The target was a tetratrico peptide repeat group 5 domain-containing protein from Viridibacillus, possibly a single domain of it. Its binding site lay mainly along the first helix and the following loop, and extended to nearby helices and a further loop. The binder was an antibody Fv.

Target: MQRLEKVLKLRANNLLKDSNQLMMNIQHDFPEDAFVNYQTAWSFDVLGLENEAIPYYEKAIKLGLDNQDEPNAYLGLGSTFRTIGEYQKSEKVFQEGITKYPEFKALQVFYAMTLFNLKKHEDSIGQLLDVITTSTKDASIKDYERAIHFYKDKLHLVW

Starting Fv: VH: EVQLLESGPELVRLGASVKVSCKASGYSPTYSLEYWVKQSHGKSLEWIGYIFPKGAFTSYNQKFKGKATLTVDKSSSTAFMHLNSLTSEDSAVYYCAREGQGRLSDTGLDYWGQGTSVTVSS VL: DIVMTQAAPSVPVTPGESVSISCRSSKSLDDEEGVILLYWFLQRPGQSPQLLIYRASERSSGVPDRFSGSGSGTAFTLRISKVEAEDVGVYYCMQDSVDPPTFGGGTKLDVK

Here is the predicted structure of the unmutated complex.
């Protein structure tokens, strides 16, 4: 715990490289702890070392994260795959995460970005329109909710 | 938007206990140290302790060991500080503060609660 | 415990002038890697502390350029150039390099 406290303090002070090095040392000592693997993945990801992050994200999910951590781990892994151009792997990760955590709307937003990269532009817009209508407090958008839902998968049609 | 919302003012009797809450919103507090700080009237700030919500790990200032107990309810994103055996010296404003999570613009002890005034009466 | 000392409890200043606020630690705050977890906060009247500076010299997001921090070892300085009326309040240094975290006694900036 004392080393993890230092990881957090270094992170809070934007010393991300030092934090990553210390997190790797912790992971070496606790290689089967899901949270440790998740935090190690995140520490690589924030440095732009996405390829290094992937195995740790995958291991964390396999080991089993609690329901407060796991949606963010899916988001991190899916976004990491998208960043390195592995769009089909990204799509699969986001689909799994959304199925398991449908109320965690951030997954749907990032999924739409991956759909854009896959040239699935109607699906991408459809996901974003769904998020907008289910998450907005804007009365003018709410007034058109039914119309938005009707058109979100019919964007190429002429009426 | 990041916010820490503390419970409201407390007027309590000598020897009683009080529990101050700190509800986090706009971020997940799971990976962030939550600091607790005391400010007596006209005096400086004193660190009470912090809690790491993942695993509920705590660290306390020796001055406050036995006086303060920090806990967390992860499901409500709410941290708690329990003060026991209250004396007049415990009358103060109590702050919670979060440590940034290493996002590009989130650094240091960047967000503080509004403070909870605790007044111990005889 | 590391004692943080702000020798000046109060500093009067006229808007447009520059001011420096000192903070000293009872031991060096540099660790083996040269990391210094030294913070500066402003507490305006009736408000919570506001982070100004982290890591001794780094401005927090949204903090104006007129605030700057410097120092290492045991001696740290917050400089405010071209003081504005809104800068009134009490300035605290805090170290988090060595447990327990400790605060300085505060320096009130009395803007006339």
């Amino acid at each position: 715990m004392q080393r993890l406290e230092k990881v957090l303090k270094l992170r809070a002070n934007n010393l991300l490289k030092d934090s990553n090095q210390l997190m790797m040392n912790i992971q070496h000592d606790f290689p089967e702890d899901a949270f440790v693997n998740y935090q190690t993945a995140w520490s690589f990801d924030v440095l732009g070392l996405e390829n290094e992050a992937i195995p740790y994200y995958e291991k964390a999910i396999k080991l089993g994260l609690d329901n407060q951590d796991e949606p963010n781990a899916y988001l991190g892994l899916g976004s990491t795959f998208r960043t390195i151009g592995e769009y089909q792997k990204s799509e699969k990760v986001f689909q799994e995460g959304i199925t398991k955590y449908p109320e965690f709307k951030a997954l749907q937003v990032f999924y739409a970005m991956t759909l854009f990269n896959l040239k699935k532009h109607e699906d991408s817009i459809g996901q974003l329109l769904d998020v907008i209508t289910t998450s907005t407090k804007d009365a003018s958008i709410k007034d058109y909710e039914r119309a938005i839902h009707f058109y979100k998968d019919k964007l190429h049609l002429v009426w | 938007e990041v916010q820490l919302l503390e419970s409201g003012p407390e007027l309590v009797r000598l020897g009683a206990s009080v529990k101050v809450s700190c509800k986090a919103s706009g971020y997940s507090p799971t990976y962030s140290l939550e600091y607790w700080v005391k400010q007596s009237h006209g005096k400086s700030l004193e660190w009470i302790g912090y809690i790491f919500p993942k695993g509920a790990f705590t660290s306390y200032n020796q001055k406050f060991k036995g006086k303060a107990t920090l806990t967390v309810d992860k499901s409500s994103s709410t941290a708690f500080m329990h003060l026991n055996s209250l004396t007049s010296e415990d009358s103060a404003v109590y702050y919670c503060a979060r440590e940034g999570q290493g996002r590009l613009s989130d650094t240091g002890l960047d967000y503080w609660g509004q403070g909870t005034s605790v007044t111990v009466s005889s | 415990d590391i004692v943080m000392t702000q020798a000046a409890p109060s500093v009067p200043v006229t808007p447009g002038e520059s001011v420096s606020i000192s903070c000293r630690s009872s031991k060096s705050l540099d660790d083996e890697e040269g990391v210094i977890l030294l913070y500066w906060f402003l507490q305006r009247p009736g408000q919570s502390p506001q982070l100004l500076i982290y890591r001794a010299s780094e401005r927090s997001s949204g903090v104006p350029d007129r605030f700057s921090g410097s120092g290492s070892g045991t001696a740290f300085t917050l400089r405010i150039s071209k003081v504005e009326a809104e800068d009134v309040g009490v300035y605290y240094c805090m170290q988090d390099s060595v447990d327990p975290p400790t605060f300085g006694g505060g320096t009130k900036l009395d803007v006339k």

Binder residues are prefixed H: (heavy) or L: (light), target residues are unprefixed, and numbering is sequential along each chain. All structures and binding effects were calculated, not measured. Each mutant was built on and compared with the parent, the best design up to that point.

The first mutant combined H:Phe52Leu, H:Ser59Gln and L:Asp99Tyr. H:Phe52 had packed against Leu4, Leu8 and Phe35, H:Ser59 had grazed Glu5, and L:Asp99 had formed a salt bridge with Lys9, close to the like-charged Glu5. Introducing these mutations lowered the predicted affinity. No reliable pose emerged, so the lost salt bridge was only one possible cause.

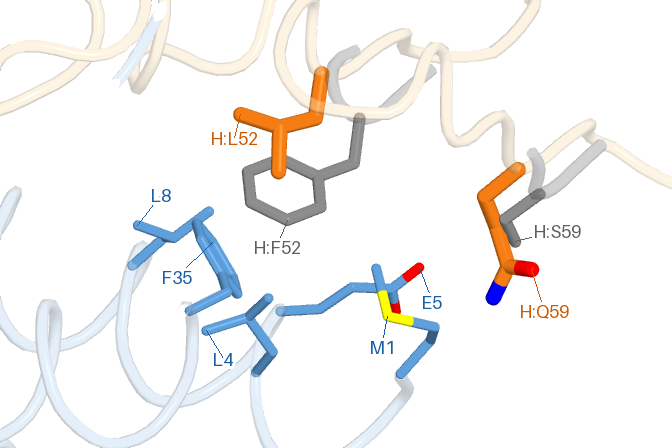
H:Phe52Leu and H:Ser59Gln near Leu4, Glu5, Leu8 and Phe35, with old side chains in gray, new ones in orange and target residues in blue. Here and below, any dashes link polar atoms that lie close in one sampled model; some don't hold up in repeat predictions, and the text doesn't count them.

H:Glu99Leu replaced a CDR-H3 residue that lay against Lys9 and Ala12. In the predictions, this mutant performed far better than the parent, and it became the new parent. The leucine packed on Ala12, H:Phe57 gained contact with Leu4, and L:Tyr39 added packing on Asn13. The glutamate had made no salt bridge, so leucine probably spared the cost of burying a charge beside a nonpolar surface.

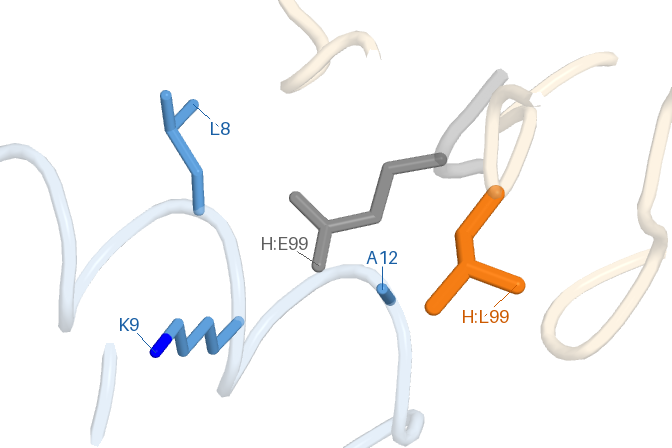
H:Glu99Leu with Leu8, Lys9 and Ala12.

H:Tyr50Ala, H:Thr107Ile and L:Glu33Lys were tested together. H:Tyr50 had packed on and hydrogen-bonded to Glu5 and Lys9, H:Thr107 had rested on Asn14, and L:Glu33 had brushed Lys6. When they were introduced, modelled binding was essentially unchanged, and the parent was kept. All three new side chains made only marginal contact, but H:Ser59 gained a hydrogen bond to Glu5, perhaps offsetting the missing tyrosine.

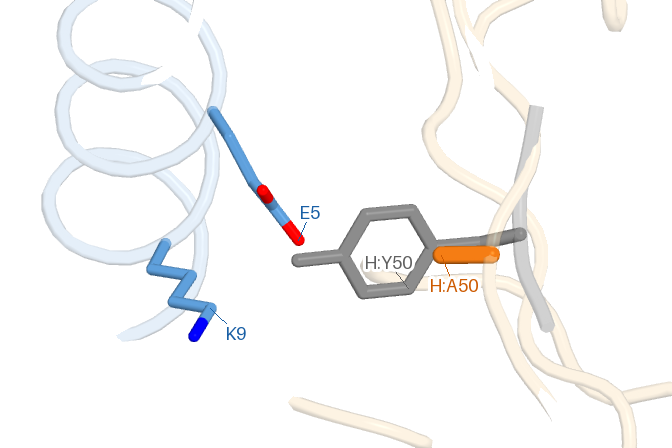
H:Tyr50Ala with Glu5 and Lys9.

H:Tyr35Trp enlarged a CDR-H1 residue that only just reached Lys9. Relative to the parent, it was predicted to bind worse. The tryptophan made no stable target contact, and both H:Leu33 and H:Tyr50 lost their hold on Lys9. The tyrosine may therefore have served to position its neighbours.

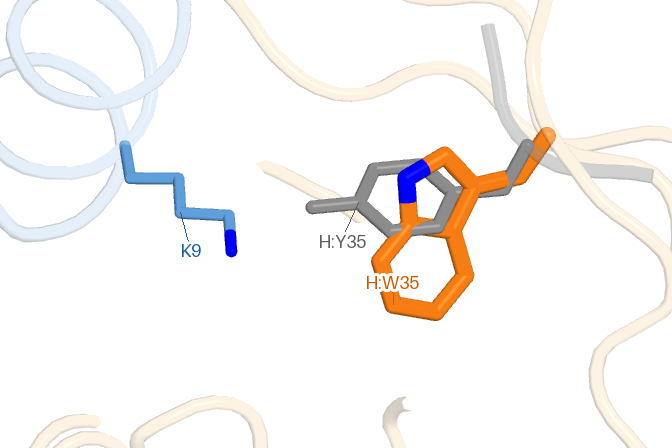
H:Tyr35Trp with Lys9.

H:Leu104Ile altered a CDR-H3 residue with no persistent target contact. Taken alone, it was expected to bind about as tightly as the parent, and was not retained. Isoleucine likewise stayed clear of the target, and a new hydrogen bond from H:Lys54 to Gln68 brought no evident benefit.

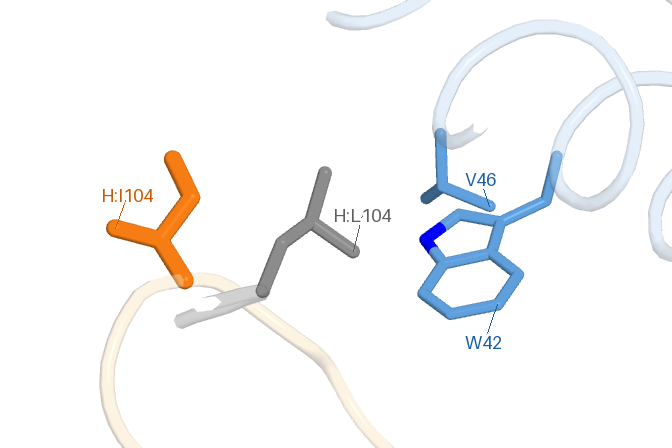
H:Leu104Ile with Trp42 and Val46.

Another mutant carried H:Tyr31Lys, H:Thr107Ala and L:Asp99Asn. H:Tyr31 had packed on Phe35, Tyr38 and Asp69 and hydrogen-bonded to Asp69, H:Thr107 had touched Asn14, and L:Asp99 had paired with Lys9. These mutations sharply lowered the computed affinity. H:Lys31 found no stable partner, H:Ala107 skimmed Ala12 and Asn13, and L:Asn99 held Lys9 by a hydrogen bond only. Losing the aromatic packing and the ion pair plausibly both contributed.

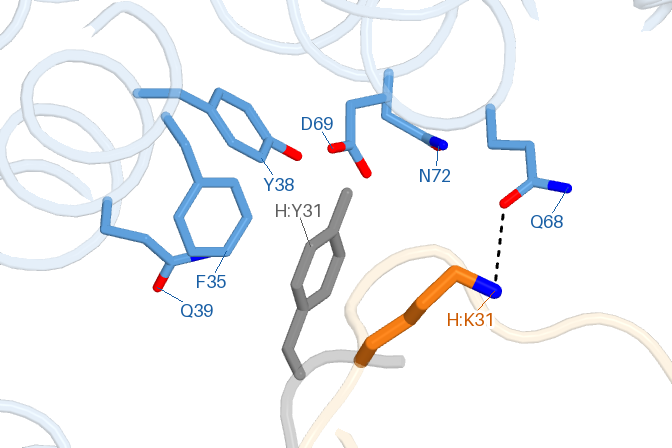
H:Tyr31Lys with Phe35, Tyr38, Gln39 and Asp69.

H:Phe52Ile and H:Phe57Ser removed two CDR-H2 rings, the first packed on Leu4, Leu8 and Phe35 and the second on Leu4 and Glu5. This mutant performed better than the parent in the predictions and replaced it. H:Ile52 packed on Glu5 and Leu8, while H:Ser57 made no lasting contact. H:Tyr31 left Tyr38 and Asp69 for Leu4 and Leu8, hydrogen-bonding to the Leu4 backbone. The smaller side chains may together have let its ring settle against the first helix.

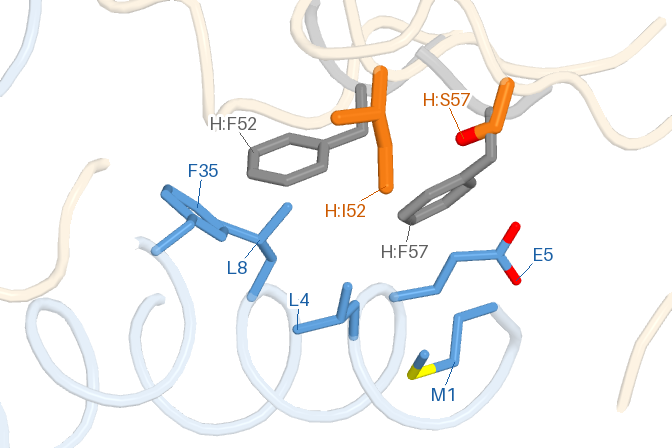
H:Phe52Ile and H:Phe57Ser with Leu4, Glu5, Leu8 and Phe35.

H:Thr30Val, L:Val35Ile and L:Tyr39Phe came next. H:Thr30 had grazed Gln68, L:Val35 had packed on Leu10 and Leu15, and L:Tyr39 had packed on and hydrogen-bonded to Asn13. When they were introduced, predicted binding was greatly weakened. The complex could not be modelled with confidence. Removing the hydroxyl that bonded to Asn13 was a plausible cause, but was not isolated.

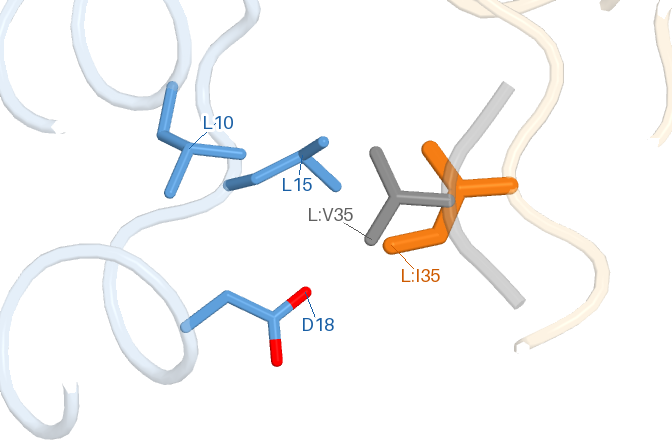
L:Val35Ile with Leu10, Leu15 and Asp18.

H:Tyr31Phe removed the hydroxyl from a residue that hydrogen-bonded to the Leu4 backbone and packed on Leu4, Val7, Leu8, Phe35 and Gln39. Relative to the parent, it was predicted to bind about the same, and was not adopted. Phenylalanine kept this packing except at Val7, and H:Leu33 gained contact with Glu5. The ring thus appeared to matter more than the hydrogen bond.

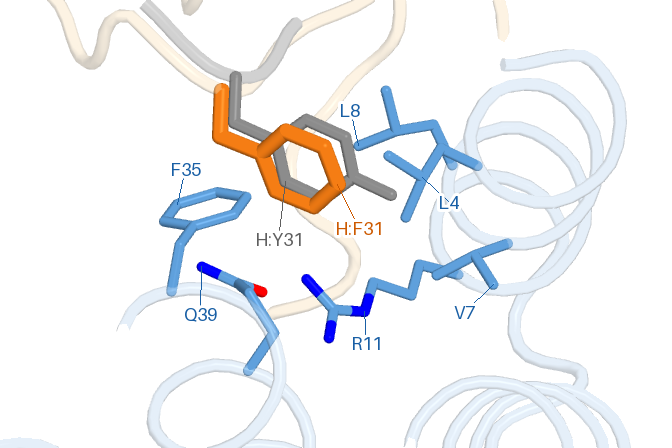
H:Tyr31Phe with Leu4, Val7, Leu8, Phe35 and Gln39.

H:Tyr31Ile changed the same residue, alongside L:Leu37Asp, where the leucine had packed on Lys9 and Asn13. Together they were expected to bind far less tightly than the parent. No dependable pose was found. Isoleucine may have been a poor substitute for the broad ring, or aspartate may have been costly to bury despite the nearby lysine.

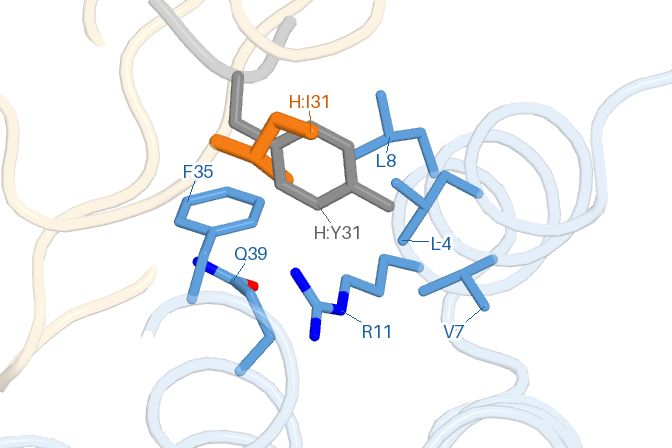
H:Tyr31Ile with Leu4, Val7, Leu8, Phe35 and Gln39.

H:Leu33Glu and H:Tyr35Asp placed acids in CDR-H1, where H:Leu33 had packed on Leu8 and Lys9 and H:Tyr35 had brushed Lys9. Introducing them greatly lowered the predicted affinity. The binding mode was again uncertain. Charges here would probably have lost their hydration against Leu8 and the aliphatic stem of Lys9.

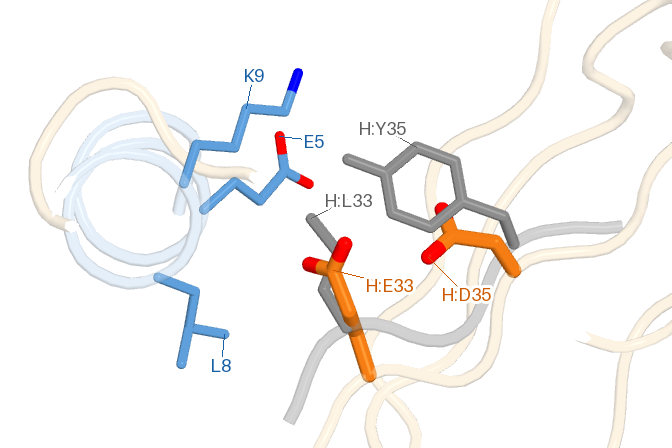
H:Leu33Glu and H:Tyr35Asp, laid onto the parent's pose, with Glu5, Leu8 and Lys9.

H:Tyr31Phe was then combined with H:Gly55Phe and L:Asp31Glu. H:Tyr31 had lain between the first helix and Phe35, H:Gly55 had made no stable contact, and L:Asp31 had formed a salt bridge with Lys6. This mutant was computed to perform better than the parent, and all three mutations were carried forward. H:Phe31 packed as it had in the single mutant, H:Phe55 packed on Phe35, and H:Thr30 gained a hydrogen bond to Gln68. L:Glu31 lost contact, although L:Glu33 paired with Lys6 in this design. Since H:Tyr31Phe alone had been neutral, the added ring on Phe35 was a likely contributor, though its effect was not separated from that of L:Asp31Glu.

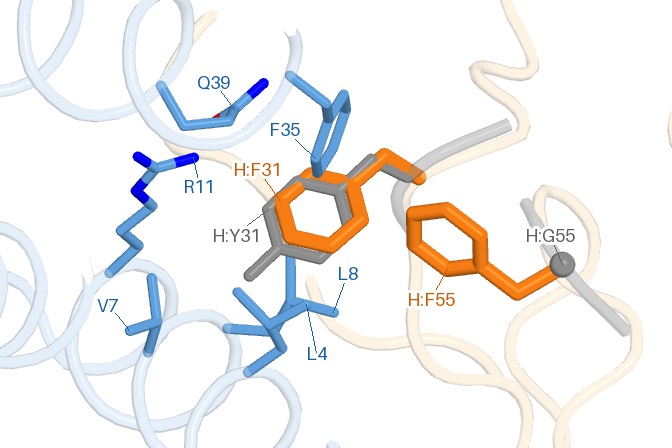
H:Tyr31Phe and H:Gly55Phe with Leu4, Leu8, Phe35 and Gln39.

H:Tyr35Asn, L:Asp96Ser and L:Asp99Thr all changed residues around Lys9, which the tyrosine had grazed and both CDR-L3 aspartates had held in salt bridges. When they were introduced, modelled binding was weakened. None of the replacements engaged the target, and H:Leu99 lost the packing it had by then acquired on Leu8 and Lys9. Depriving Lys9 of its counter-charges probably outweighed any relief of repulsion from Glu5.

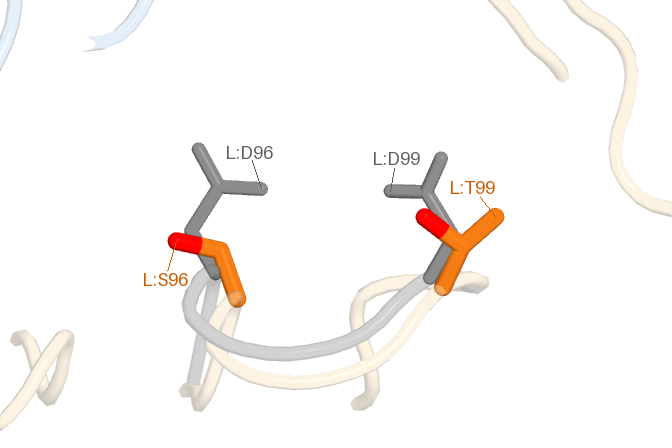
L:Asp99Thr and L:Asp96Ser, with the parent laid onto the new pose and no target residue near enough to be drawn.

The reversion H:Phe31Tyr was accompanied by H:Ser59Thr and L:Tyr54Leu. H:Phe31 had packed on Leu4, Leu8, Phe35 and Gln39, H:Ser59 had just reached Glu5, and the framework residue L:Tyr54 had packed on Asn13. Relative to the parent, the mutant was predicted to bind about the same, and the parent was kept. H:Tyr31 regained its bond to the Leu4 backbone, H:Thr59 hydrogen-bonded to Glu5, and L:Leu54 still covered Asn13. The new hydrogen bonds may merely have replaced bonds to water.

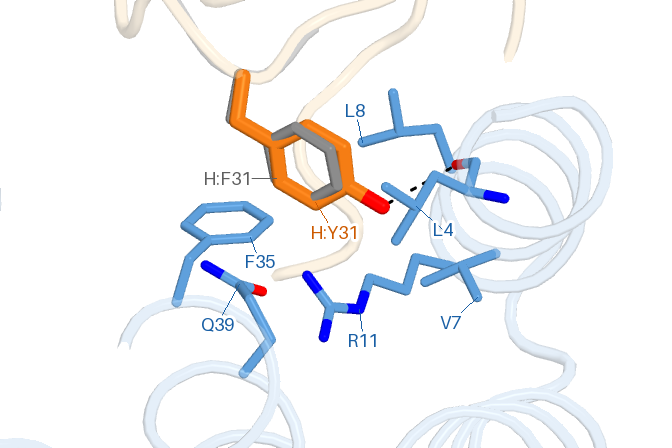
H:Phe31Tyr with Leu4, Leu8, Phe35 and Gln39.

A further mutant combined H:Tyr50Phe, H:Gly108Leu and L:Tyr54Thr. H:Tyr50 had packed on Glu5 and Lys9 and hydrogen-bonded to Lys9, H:Gly108 had made a backbone-to-backbone hydrogen bond with Ala12, and L:Tyr54 had covered Asn13. It was expected to bind less tightly than the parent. H:Phe50 kept only the packing, H:Leu108 exchanged the backbone bond for packing on Ala12, Asn13 and Asn14, and L:Thr54 scarcely reached Asn13. H:Leu99 also came away from Leu8 and Lys9. Because H:Tyr50Ala had been tolerated in an earlier combination, displacement of CDR-H3 or the poorer cover of Asn13 seemed the likelier cause.

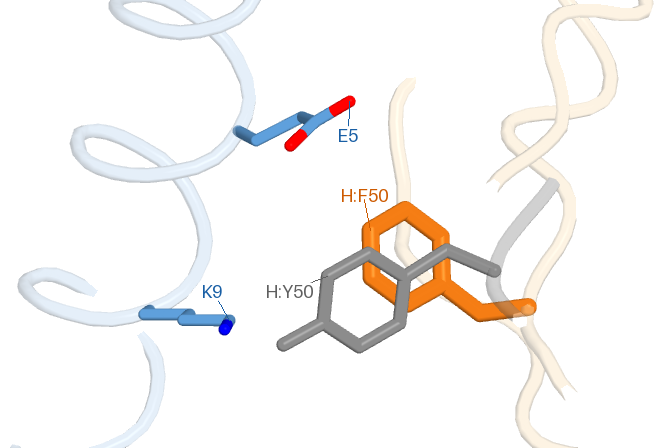
H:Tyr50Phe with Glu5 and Lys9.

The best design overall carried H:Tyr31Phe, H:Phe52Ile, H:Gly55Phe, H:Phe57Ser, H:Glu99Leu and L:Asp31Glu. It was predicted to bind far better than the starting Fv, with a confidently modelled interface.

Final Fv: VH: EVQLLESGPELVRLGASVKVSCKASGYSPTFSLEYWVKQSHGKSLEWIGYIIPKFASTSYNQKFKGKATLTVDKSSSTAFMHLNSLTSEDSAVYYCARLGQGRLSDTGLDYWGQGTSVTVSS VL: DIVMTQAAPSVPVTPGESVSISCRSSKSLDEEEGVILLYWFLQRPGQSPQLLIYRASERSSGVPDRFSGSGSGTAFTLRISKVEAEDVGVYYCMQDSVDPPTFGGGTKLDVK

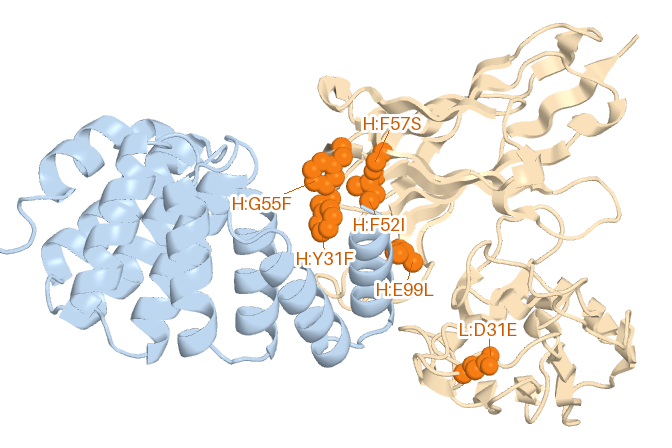
The final complex, with the target in pale blue, the binder in pale orange and side chains that differ from the start as orange spheres.

Overall, the predictions favored nonpolar cover for Leu4, Leu8, Ala12 and Phe35. The clearest preference was for leucine over glutamate at H:99. Either phenylalanine or tyrosine served at H:31, and the preferred design also had H:Leu33, H:Ile52 paired with a small H:Ser57, and H:Phe55 on Phe35. Around this patch it held Lys9 with the acids L:Asp96 and L:Asp99, Asn13 with L:Leu37, L:Tyr39 and L:Arg55, the Ala12 backbone with H:Gly108, and Asp66 and Asp69 with H:Lys54. The predictions disfavored tryptophan at H:35 and, on evidence from combined mutations only, a non-aromatic H:31, acids at H:33, H:35 or L:37, loss of the CDR-L3 acids or the L:Tyr39 hydroxyl, and bulk at H:108.